The target is a bacterial phage-related protein, or possibly one domain of it.

Target sequence: MGKYIVLYYRDYKGKSEVLNFILKANEPCQAKIFNQIDHLKEYGLSGHNPSLRKLSGTPLWEARILGKDNIRLFCATIDSKVVIFHVFFKKRQKTPSQEISIALIRYKDLVDR

Starting nanobody, numbered sequentially rather than by an antibody scheme: QVQLQESGGGLVQAGGSLRLSCAASGNTLSNMITGWYRQAPGKEREFVAGINEGYTTYADSVKGRFTISRDNAKNTVYLQMNSLKPEDTAVYYCAAADLLELRFYWGQGTQVTVSS

The predicted pose of the binder on its target:
Amino acid sequence: MGKYIVLYYRDYKGKSEVLNFILKANEPCQAKIFNQIDHLKEYGLSGHNPSLRKLSGTPLWEARILGKDNIRLFCATIDSKVVIFHVFFKKRQKTPSQEISIALIRYKDLVDR
Amino acid sequence: QVQLQESGGGLVQAGGSLRLSCAASGNTLSNMITGWYRQAPGKEREFVAGINEGYTTYADSVKGRFTISRDNAKNTVYLQMNSLKPEDTAVYYCAAADLLELRFYWGQGTQVTVSS
């Protein structure tokens, strides 16, 4: 049993694009995502984890999932729980600012409730 | 821990329908994300449909043709497959994910063959 609760962002209808991404990912990707989530459940968001970094100027942390397909999670701690707001494949041509904007919109939506 | 058993596979003509069932034992499916995956020869296993707390999700290739549902009283998840195409030929696997334990449980698979 881990020490931290990890939640998946859900919109006002209860839909989670984060869970949809995980379900649609292939089996190796699913296993790596679950491995990282398990680490978040055990240790939370901490600068001691080399796969995590704080995104300056935001409440968000980035978790890196390396492999054949590089995956990123954007997370934050809200009310002592870790919430995953966004998950995506890191591609060289795709701007990170668009992915950060998605996570910030979802963060704002959750905290304004 | 949950054990999953699929049924309902078989041979069907293109345009036809099949209903797959996945009966669970050892734990209740109502607390899990459940779904269907498929694997055609020489291809990777791919997501087909999932259901989580009443919320359903489909792969684009089956949207509008396949319907996932769950009967909590029977601890069973179903996949209604309509307007079947030869491209739907695959072994179909029932899966359940326990988000607390971060584990996938898989059934043995059931063959669906769609002849043209």

All structures and effects on binding described here are computed by a model, not measured in a laboratory.

## Mutant 1

The binder's Ile33 rests against target Leu19 and Leu23, and its Leu102 against target Phe34, Ile37, Asp38 and Lys41. What happens with Ile33 to Phe and Leu102 to Ile?

Prediction: The mutant ranks far lower than the starting design. The model finds no reliable way to dock it, so no contacts explain the result. Both edits preserve hydrophobicity, which suggests that shape matters too.

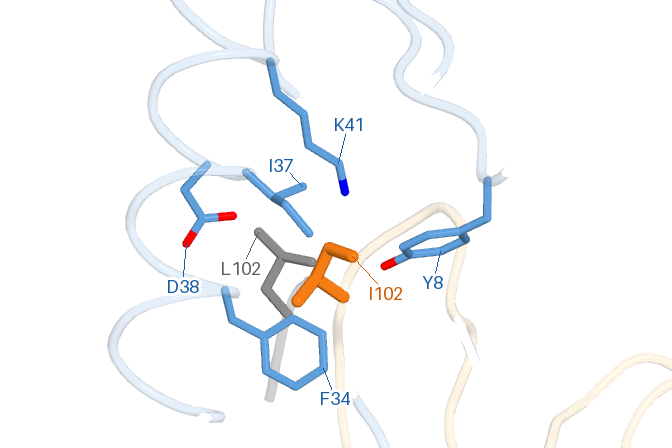
Binder Leu102 to Ile near target Phe34, Ile37 and Lys41, with the old side chain gray, the new one orange and target residues blue. The close-ups each come from a single predicted structure, whose polar contacts are dashed; the text follows the consensus of the predictions, so the two can differ.

## Mutant 2

In the binder's CDR3 loop, Leu99 touches target Tyr8, Leu19 and Phe34, and its backbone hydrogen-bonds to Lys41. Would Leu99 to Met help, together with Leu102 to Pro beside target Phe34?

Prediction: The pair is predicted to be damaging, and the binder's placement becomes uncertain. Proline restricts the backbone and may distort the loop, though methionine could also be responsible.

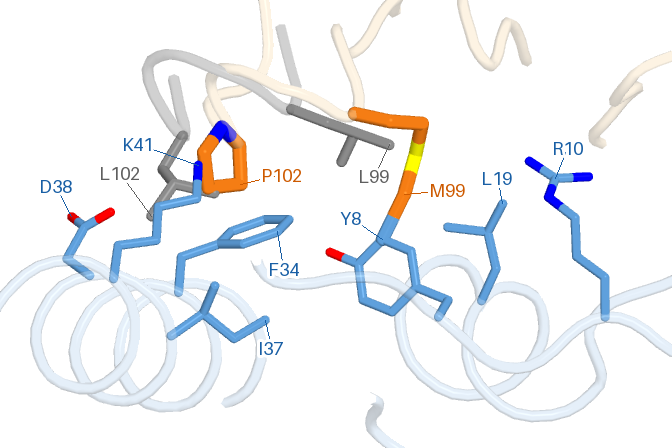
Leu99 to Met and Leu102 to Pro, with target Tyr8, Leu19, Phe34 and Ile37.

## Mutant 3

The binder's Phe104 lies against target Gln30 and Phe34, sharing the latter with binder Leu102. How do Leu102 to Tyr and Phe104 to Lys fare?

Prediction: This mutant is much less likely to bind, by the model, which offers no dependable pose. Bringing a charge and a hydroxyl to a largely hydrophobic patch may be costly.

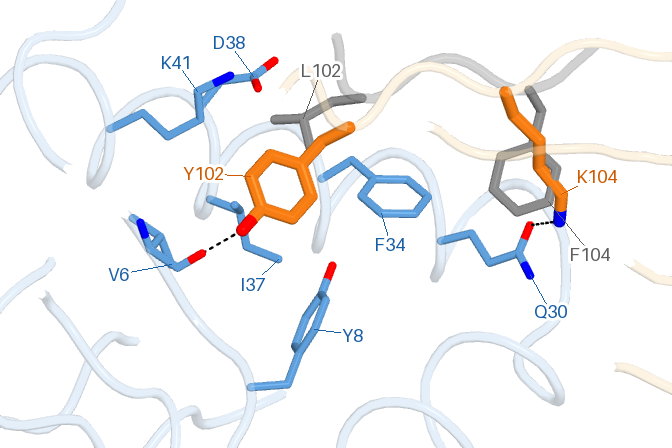
Leu102 to Tyr and Phe104 to Lys, with target Gln30, Phe34 and Ile37.

## Mutant 4

Glu53, in the binder's CDR2 loop, forms a salt bridge with target Arg10, while binder Leu99 touches target Tyr8, Leu19 and Phe34. What follows from Glu53 to Tyr and Leu99 to Glu?

Prediction: The mutant ranks far higher and becomes the best design so far. Glu99 takes over the salt bridge while still touching Tyr8 and Leu19. Binder Tyr53 lies against Arg10, and binder Asn52 gains a hydrogen bond to it. Surrounding the arginine this way probably outweighs the contacts binder Leu102 loses with target Ile37, Asp38 and Lys41.

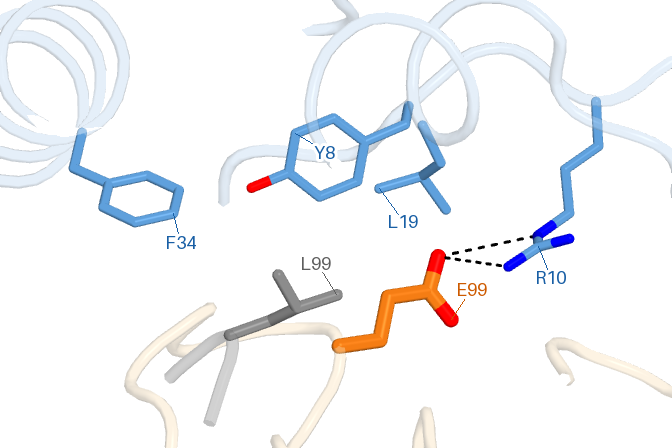
Leu99 to Glu, with target Tyr8, Arg10, Leu19 and Phe34.

## Mutant 5

The binder's Tyr58 only grazes target Lys24, and its Leu100 makes a backbone hydrogen bond to target Lys41. Is there anything to gain from Tyr58 to Leu and Leu100 to Lys?

Prediction: The result is inferior by the score to the best design so far. Both positions keep their contacts, but binder Glu101 loses its backbone bond to Lys41. A new positive charge near that lysine may be unfavorable.

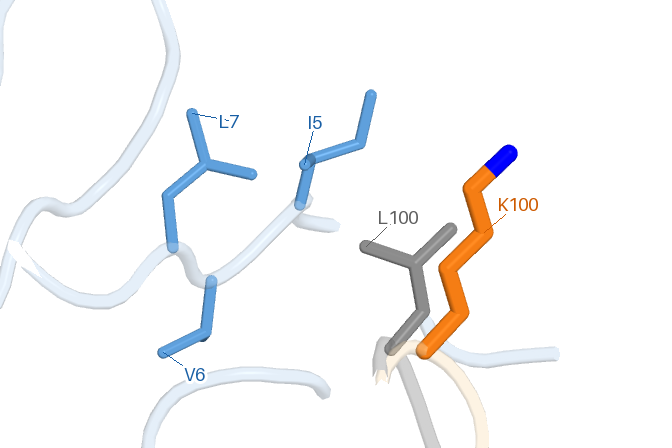
Leu100 to Lys, with target Ile5, Val6 and Leu7.

## Mutant 6

The binder's Tyr55 covers target Lys13, Gly14 and Lys15 and hydrogen-bonds to the Lys13 backbone. Its Leu102 now touches target Tyr8, Leu19 and Phe34. What do Tyr55 to Gln and Leu102 to Ile do?

Prediction: They are predicted to destabilize the complex greatly. Gln55 reaches only Lys15, Ile102 only Phe34, and binder Glu99 leaves Leu19. Glutamine lacks a flat ring to lay over the target loop, and isoleucine branches closer to the backbone than leucine, so both may fit less well.

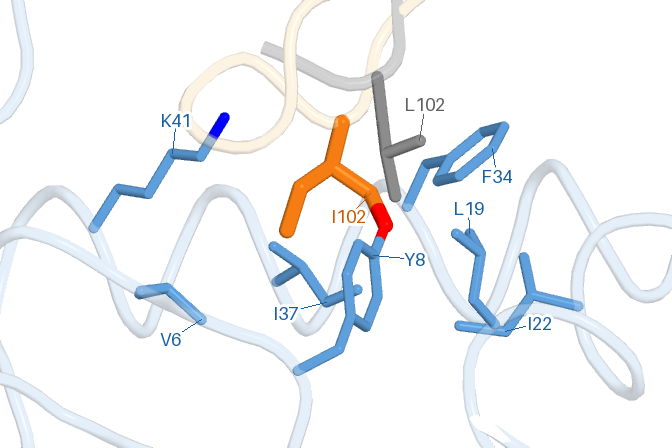
Leu102 to Ile, with target Tyr8, Leu19 and Phe34.

## Mutant 7

The binder's Glu99 pairs with target Arg10 and touches Tyr8 and Leu19, while its Phe104 meets target Leu23 and Phe34. What comes of Glu99 to Leu and Phe104 to Tyr?

Prediction: The mutant ranks far lower, with no trustworthy pose. With Tyr53 in place, neither binder position 53 nor 99 offers Arg10 an acid. That is a plausible cause, although the hydroxyl added at 104 may contribute.

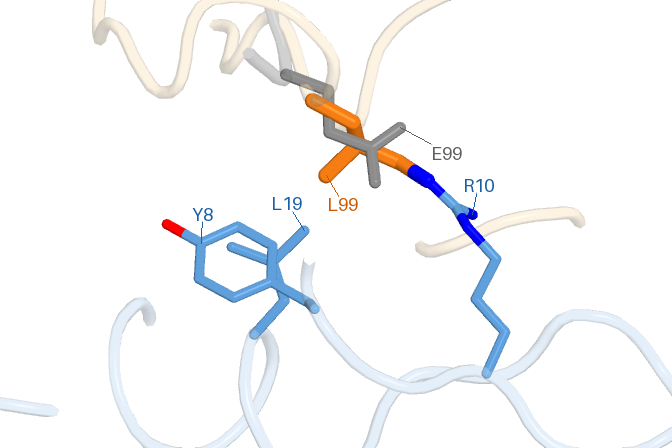
Glu99 to Leu, with target Tyr8, Arg10 and Leu19.

## Mutant 8

The binder's Tyr53 leans on target Arg10, and its Asp98 has no lasting target contact. How does the design respond to Tyr53 to Glu and Asp98 to Ser?

Prediction: It becomes less likely to bind, by the model. Glu53 hardly reaches Arg10, Ser98 makes no steady contact, and binder Thr57 no longer rests on target Lys24. With binder Glu99 already available to the arginine, a second acid may add little.

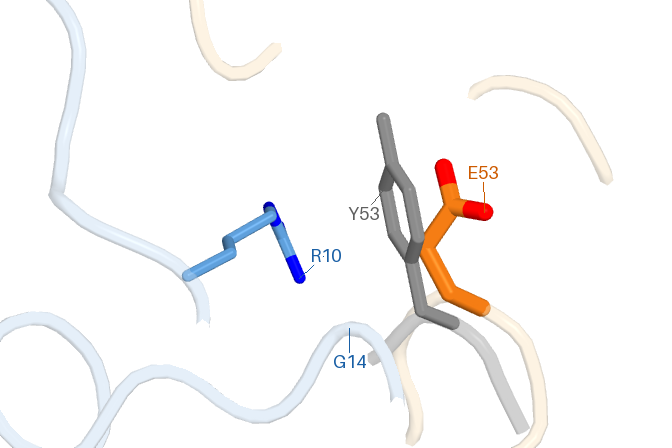
Tyr53 to Glu, with target Arg10 and Gly14.

## Mutant 9

The binder's Asn52 hydrogen-bonds to target Arg10, and its Tyr53 lies against the same residue. What if they swap, Asn52 to Tyr and Tyr53 to Asn?

Prediction: The swap is predicted to be advantageous and is carried forward as the best design so far. Tyr52 touches target Leu19 and Asn20 and hydrogen-bonds to Asn20 and the Ser16 backbone. Asn53 bonds to the target's Gly14 backbone. From position 52, tyrosine seems able to use both ring and hydroxyl where the target loop meets a helix.

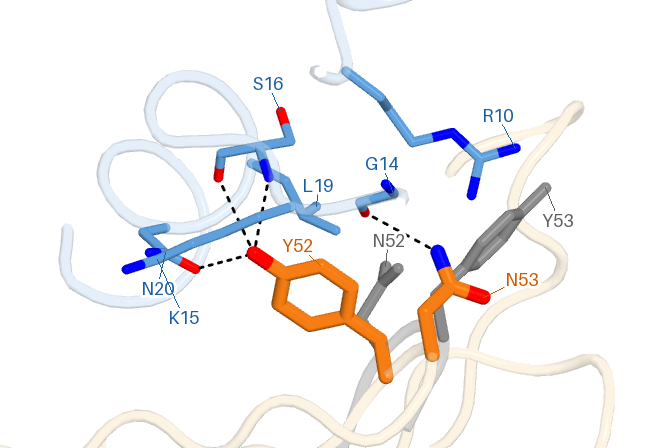
Asn52 to Tyr and Tyr53 to Asn, with target Arg10, Gly14, Ser16, Leu19 and Asn20.

## Mutant 10

The binder's Ala97 makes no steady contact, and its Phe104 touches target Leu23 and Phe34. What is the effect of Ala97 to Met and Phe104 to Leu?

Prediction: Superior by the score, this mutant becomes the best design so far. Both new side chains meet Phe34. Binder Ile33 gains contact with target Tyr8, binder Glu99 hydrogen-bonds to it, and binder Leu102 reaches target Val6. The smaller leucine may leave room for methionine, letting the hydrophobic surfaces settle together.

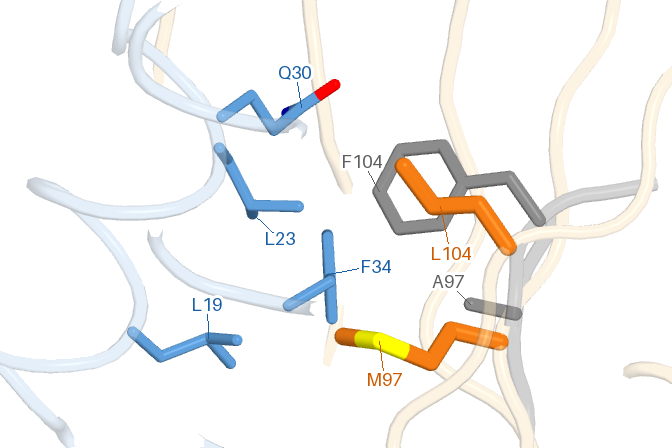
Ala97 to Met and Phe104 to Leu, with target Leu19, Leu23, Gln30 and Phe34.

## Mutant 11

The binder's Tyr52 touches target Lys15 and Leu19 and bonds to Ser16 and Asn20, while its Leu104 meets target Phe34. Where do Tyr52 to Arg and Leu104 to Tyr lead?

Prediction: The pair is predicted to be severely damaging. Tyr104 touches target Leu23 and Phe34, but Arg52 gives up the tyrosine's bonds and sits against target Arg10. Binder Asn53 and Tyr55 both lose target Gly14. Repulsion between the arginines probably adds to the cost.

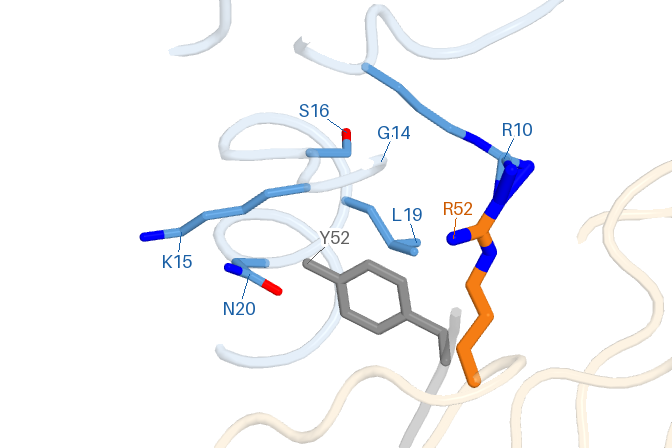
Tyr52 to Arg, with target Arg10, Ser16, Leu19 and Asn20.

## Mutant 12

The binder's Leu100 just brushes target Val6 and Leu7, and its Leu104 contacts target Phe34. Do Leu100 to Ser and Leu104 to Met improve matters?

Prediction: The mutant ranks lower. Ser100 makes a backbone bond to target Lys41, but Met104 scarcely meets Phe34, and binder Ile33 loses target Tyr8. Looser hydrophobic packing may be the reason.

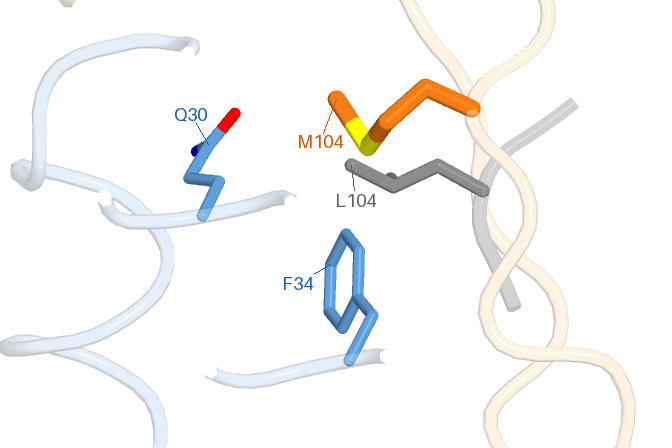
Leu104 to Met, with target Gln30 and Phe34.

## Mutant 13

The binder's Ile33 touches target Tyr8, Leu19 and Leu23, and its Leu102 touches target Val6, Tyr8 and Ile37. How does the interface take Ile33 to Tyr and Leu102 to Trp?

Prediction: The edits are predicted to be tolerated, ranking about level with the best design so far, and are not kept. Trp102 adds target Ile22 and Phe34 and a hydrogen bond to the Val6 backbone. Tyr33 keeps only Leu23, and binder Tyr37 loses its bond to target Gln30. Gains and losses may cancel.

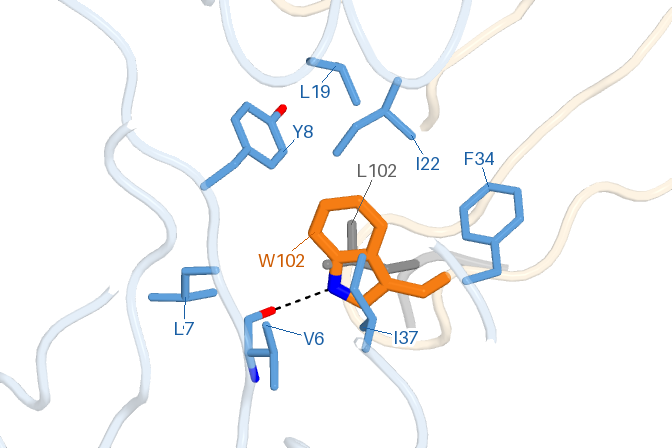
Leu102 to Trp, with target Val6, Tyr8, Ile22, Phe34 and Ile37.

## Mutant 14

The binder's Leu102 and Leu104 together cover target Val6, Tyr8, Phe34 and Ile37. What about Leu102 to Ser and Leu104 to Val?

Prediction: These edits are predicted to destabilize the complex. Val104 still meets Phe34, while Ser102 hydrogen-bonds to target Asp38 and Lys41. Those polar bonds apparently do not repay the lost hydrophobic contact.

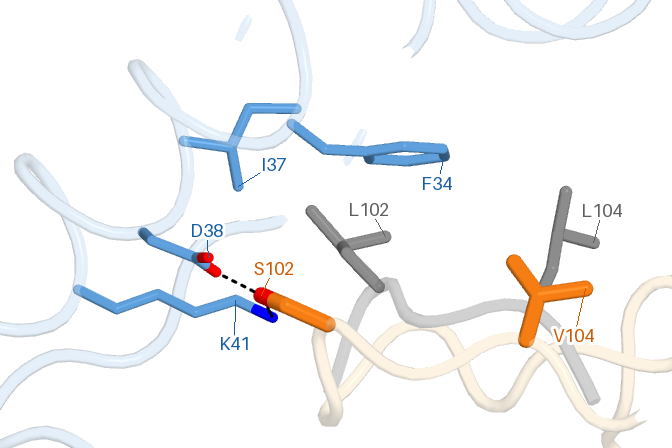
Leu102 to Ser and Leu104 to Val near target Phe34, Asp38 and Lys41, with the old binder laid onto the new pose.

## Mutant 15

The binder's Tyr52 bonds to target Ser16 and Asn20, and its Leu104 rests on target Phe34. How do Tyr52 to Ser and Leu104 to Phe compare?

Prediction: By the score, this mutant is inferior. Phe104 spreads over target Leu23, Gln30 and Phe34, but Ser52 merely skims target Arg10. Serine keeps a hydroxyl, yet is probably too short to replace the tyrosine's bonds and packing.

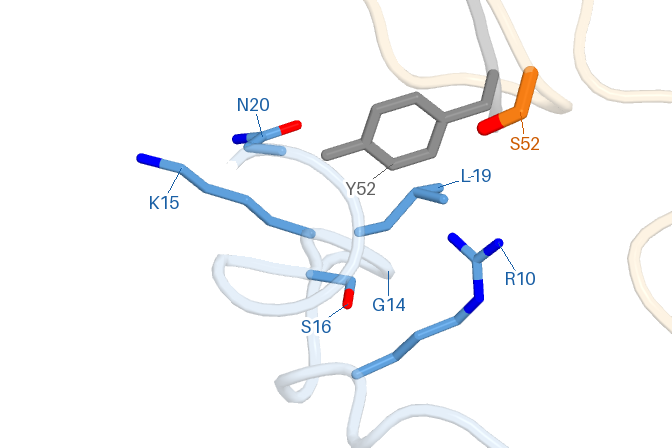
Tyr52 to Ser, with target Arg10, Ser16, Leu19 and Asn20.

## Mutant 16

The binder's Tyr55 lies across target Lys13, Gly14 and Lys15, and its Thr57 touches and hydrogen-bonds to target Lys24. What results from Tyr55 to Leu and Thr57 to Lys?

Prediction: Binding is far less likely, by the model, and no convincing pose emerges. Lys57 might repel Lys24, and leucine may cover the loop poorly, but the two effects cannot be separated.

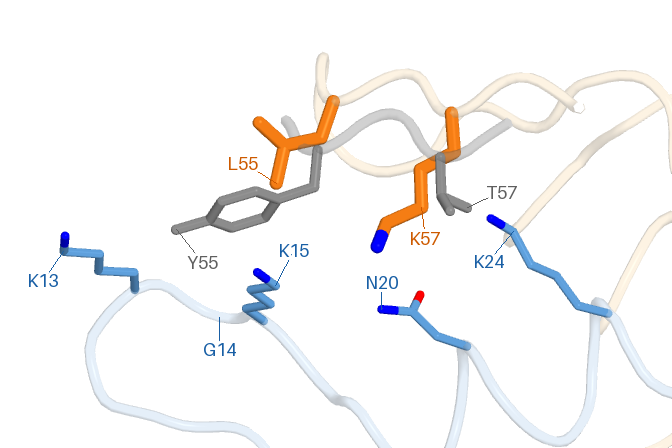
Tyr55 to Leu and Thr57 to Lys, with target Lys13, Gly14, Lys15 and Lys24.

## Mutant 17

The binder's Asn53 bonds to the target's Gly14 backbone, and its Leu100 lightly touches target Val6 and Leu7. What changes with Asn53 to Ile and Leu100 to Arg?

Prediction: The mutant ranks lower. Ile53 and Arg100 bond through their backbones to target Arg10 and Lys41, respectively, while binder Ile33 loses target Tyr8 and binder Glu44 loses target Pro28. Isoleucine's side chain cannot hydrogen-bond, and arginine adds charge near a lysine; either may shift the fit.

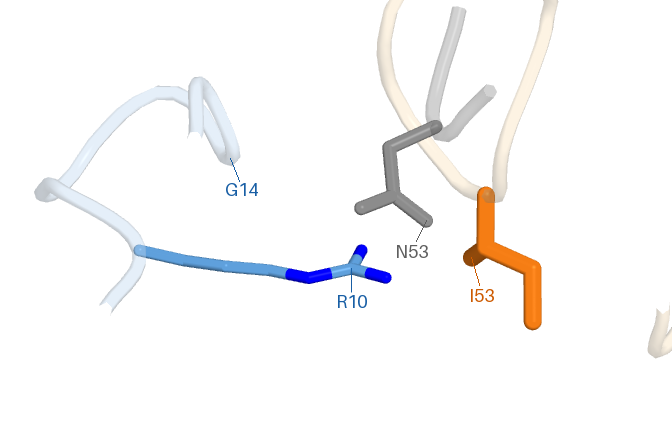
Asn53 to Ile, with target Arg10 and Gly14.

## The best design and what the target wants

Mutant 10 is the best overall, ranking far higher than the start, with a confidently predicted interface. It carries Asn52 to Tyr, Glu53 to Asn, Ala97 to Met, Leu99 to Glu and Phe104 to Leu.

Final sequence: QVQLQESGGGLVQAGGSLRLSCAASGNTLSNMITGWYRQAPGKEREFVAGIYNGYTTYADSVKGRFTISRDNAKNTVYLQMNSLKPEDTAVYYCAAMDELELRLYWGQGTQVTVSS

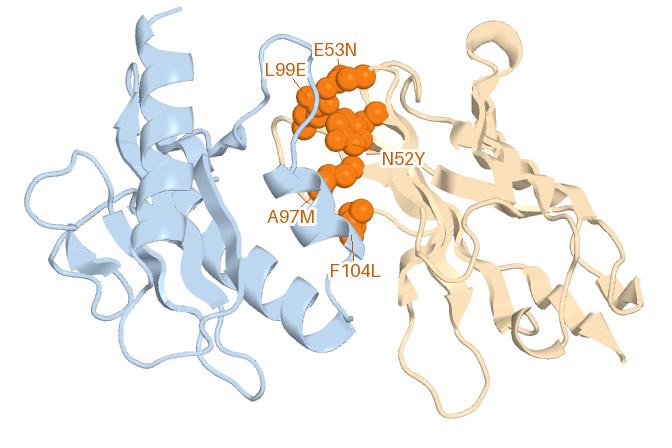
The whole final complex, with the target pale blue, the binder pale orange and the side chains that differ from the start as orange spheres.

Because edits came in pairs, preferences at single positions are inferences. The predictions favor an acid at binder position 99 facing target Arg10. In CDR2, they favor tyrosines at 52 and 55 and a small polar residue at 53, which together hold the target from Lys13 to Asn20.

They also favor hydrophobic side chains: binder Ile33 against target Tyr8, Leu19 and Leu23, binder Met97 and Leu104 against target Phe34, and binder Leu102 against target Val6, Tyr8 and Ile37. Tryptophan at 102 is tolerated alongside Tyr33. The binder's framework residues Tyr37, Arg45 and Phe47, never varied, supply contacts with target Leu23, Lys24, Glu27 and Gln30.

The predictions argue against adding positive charge near target Arg10, Lys24 or Lys41, replacing binder Tyr52 or Tyr55, or putting isoleucine, proline or serine at binder position 102.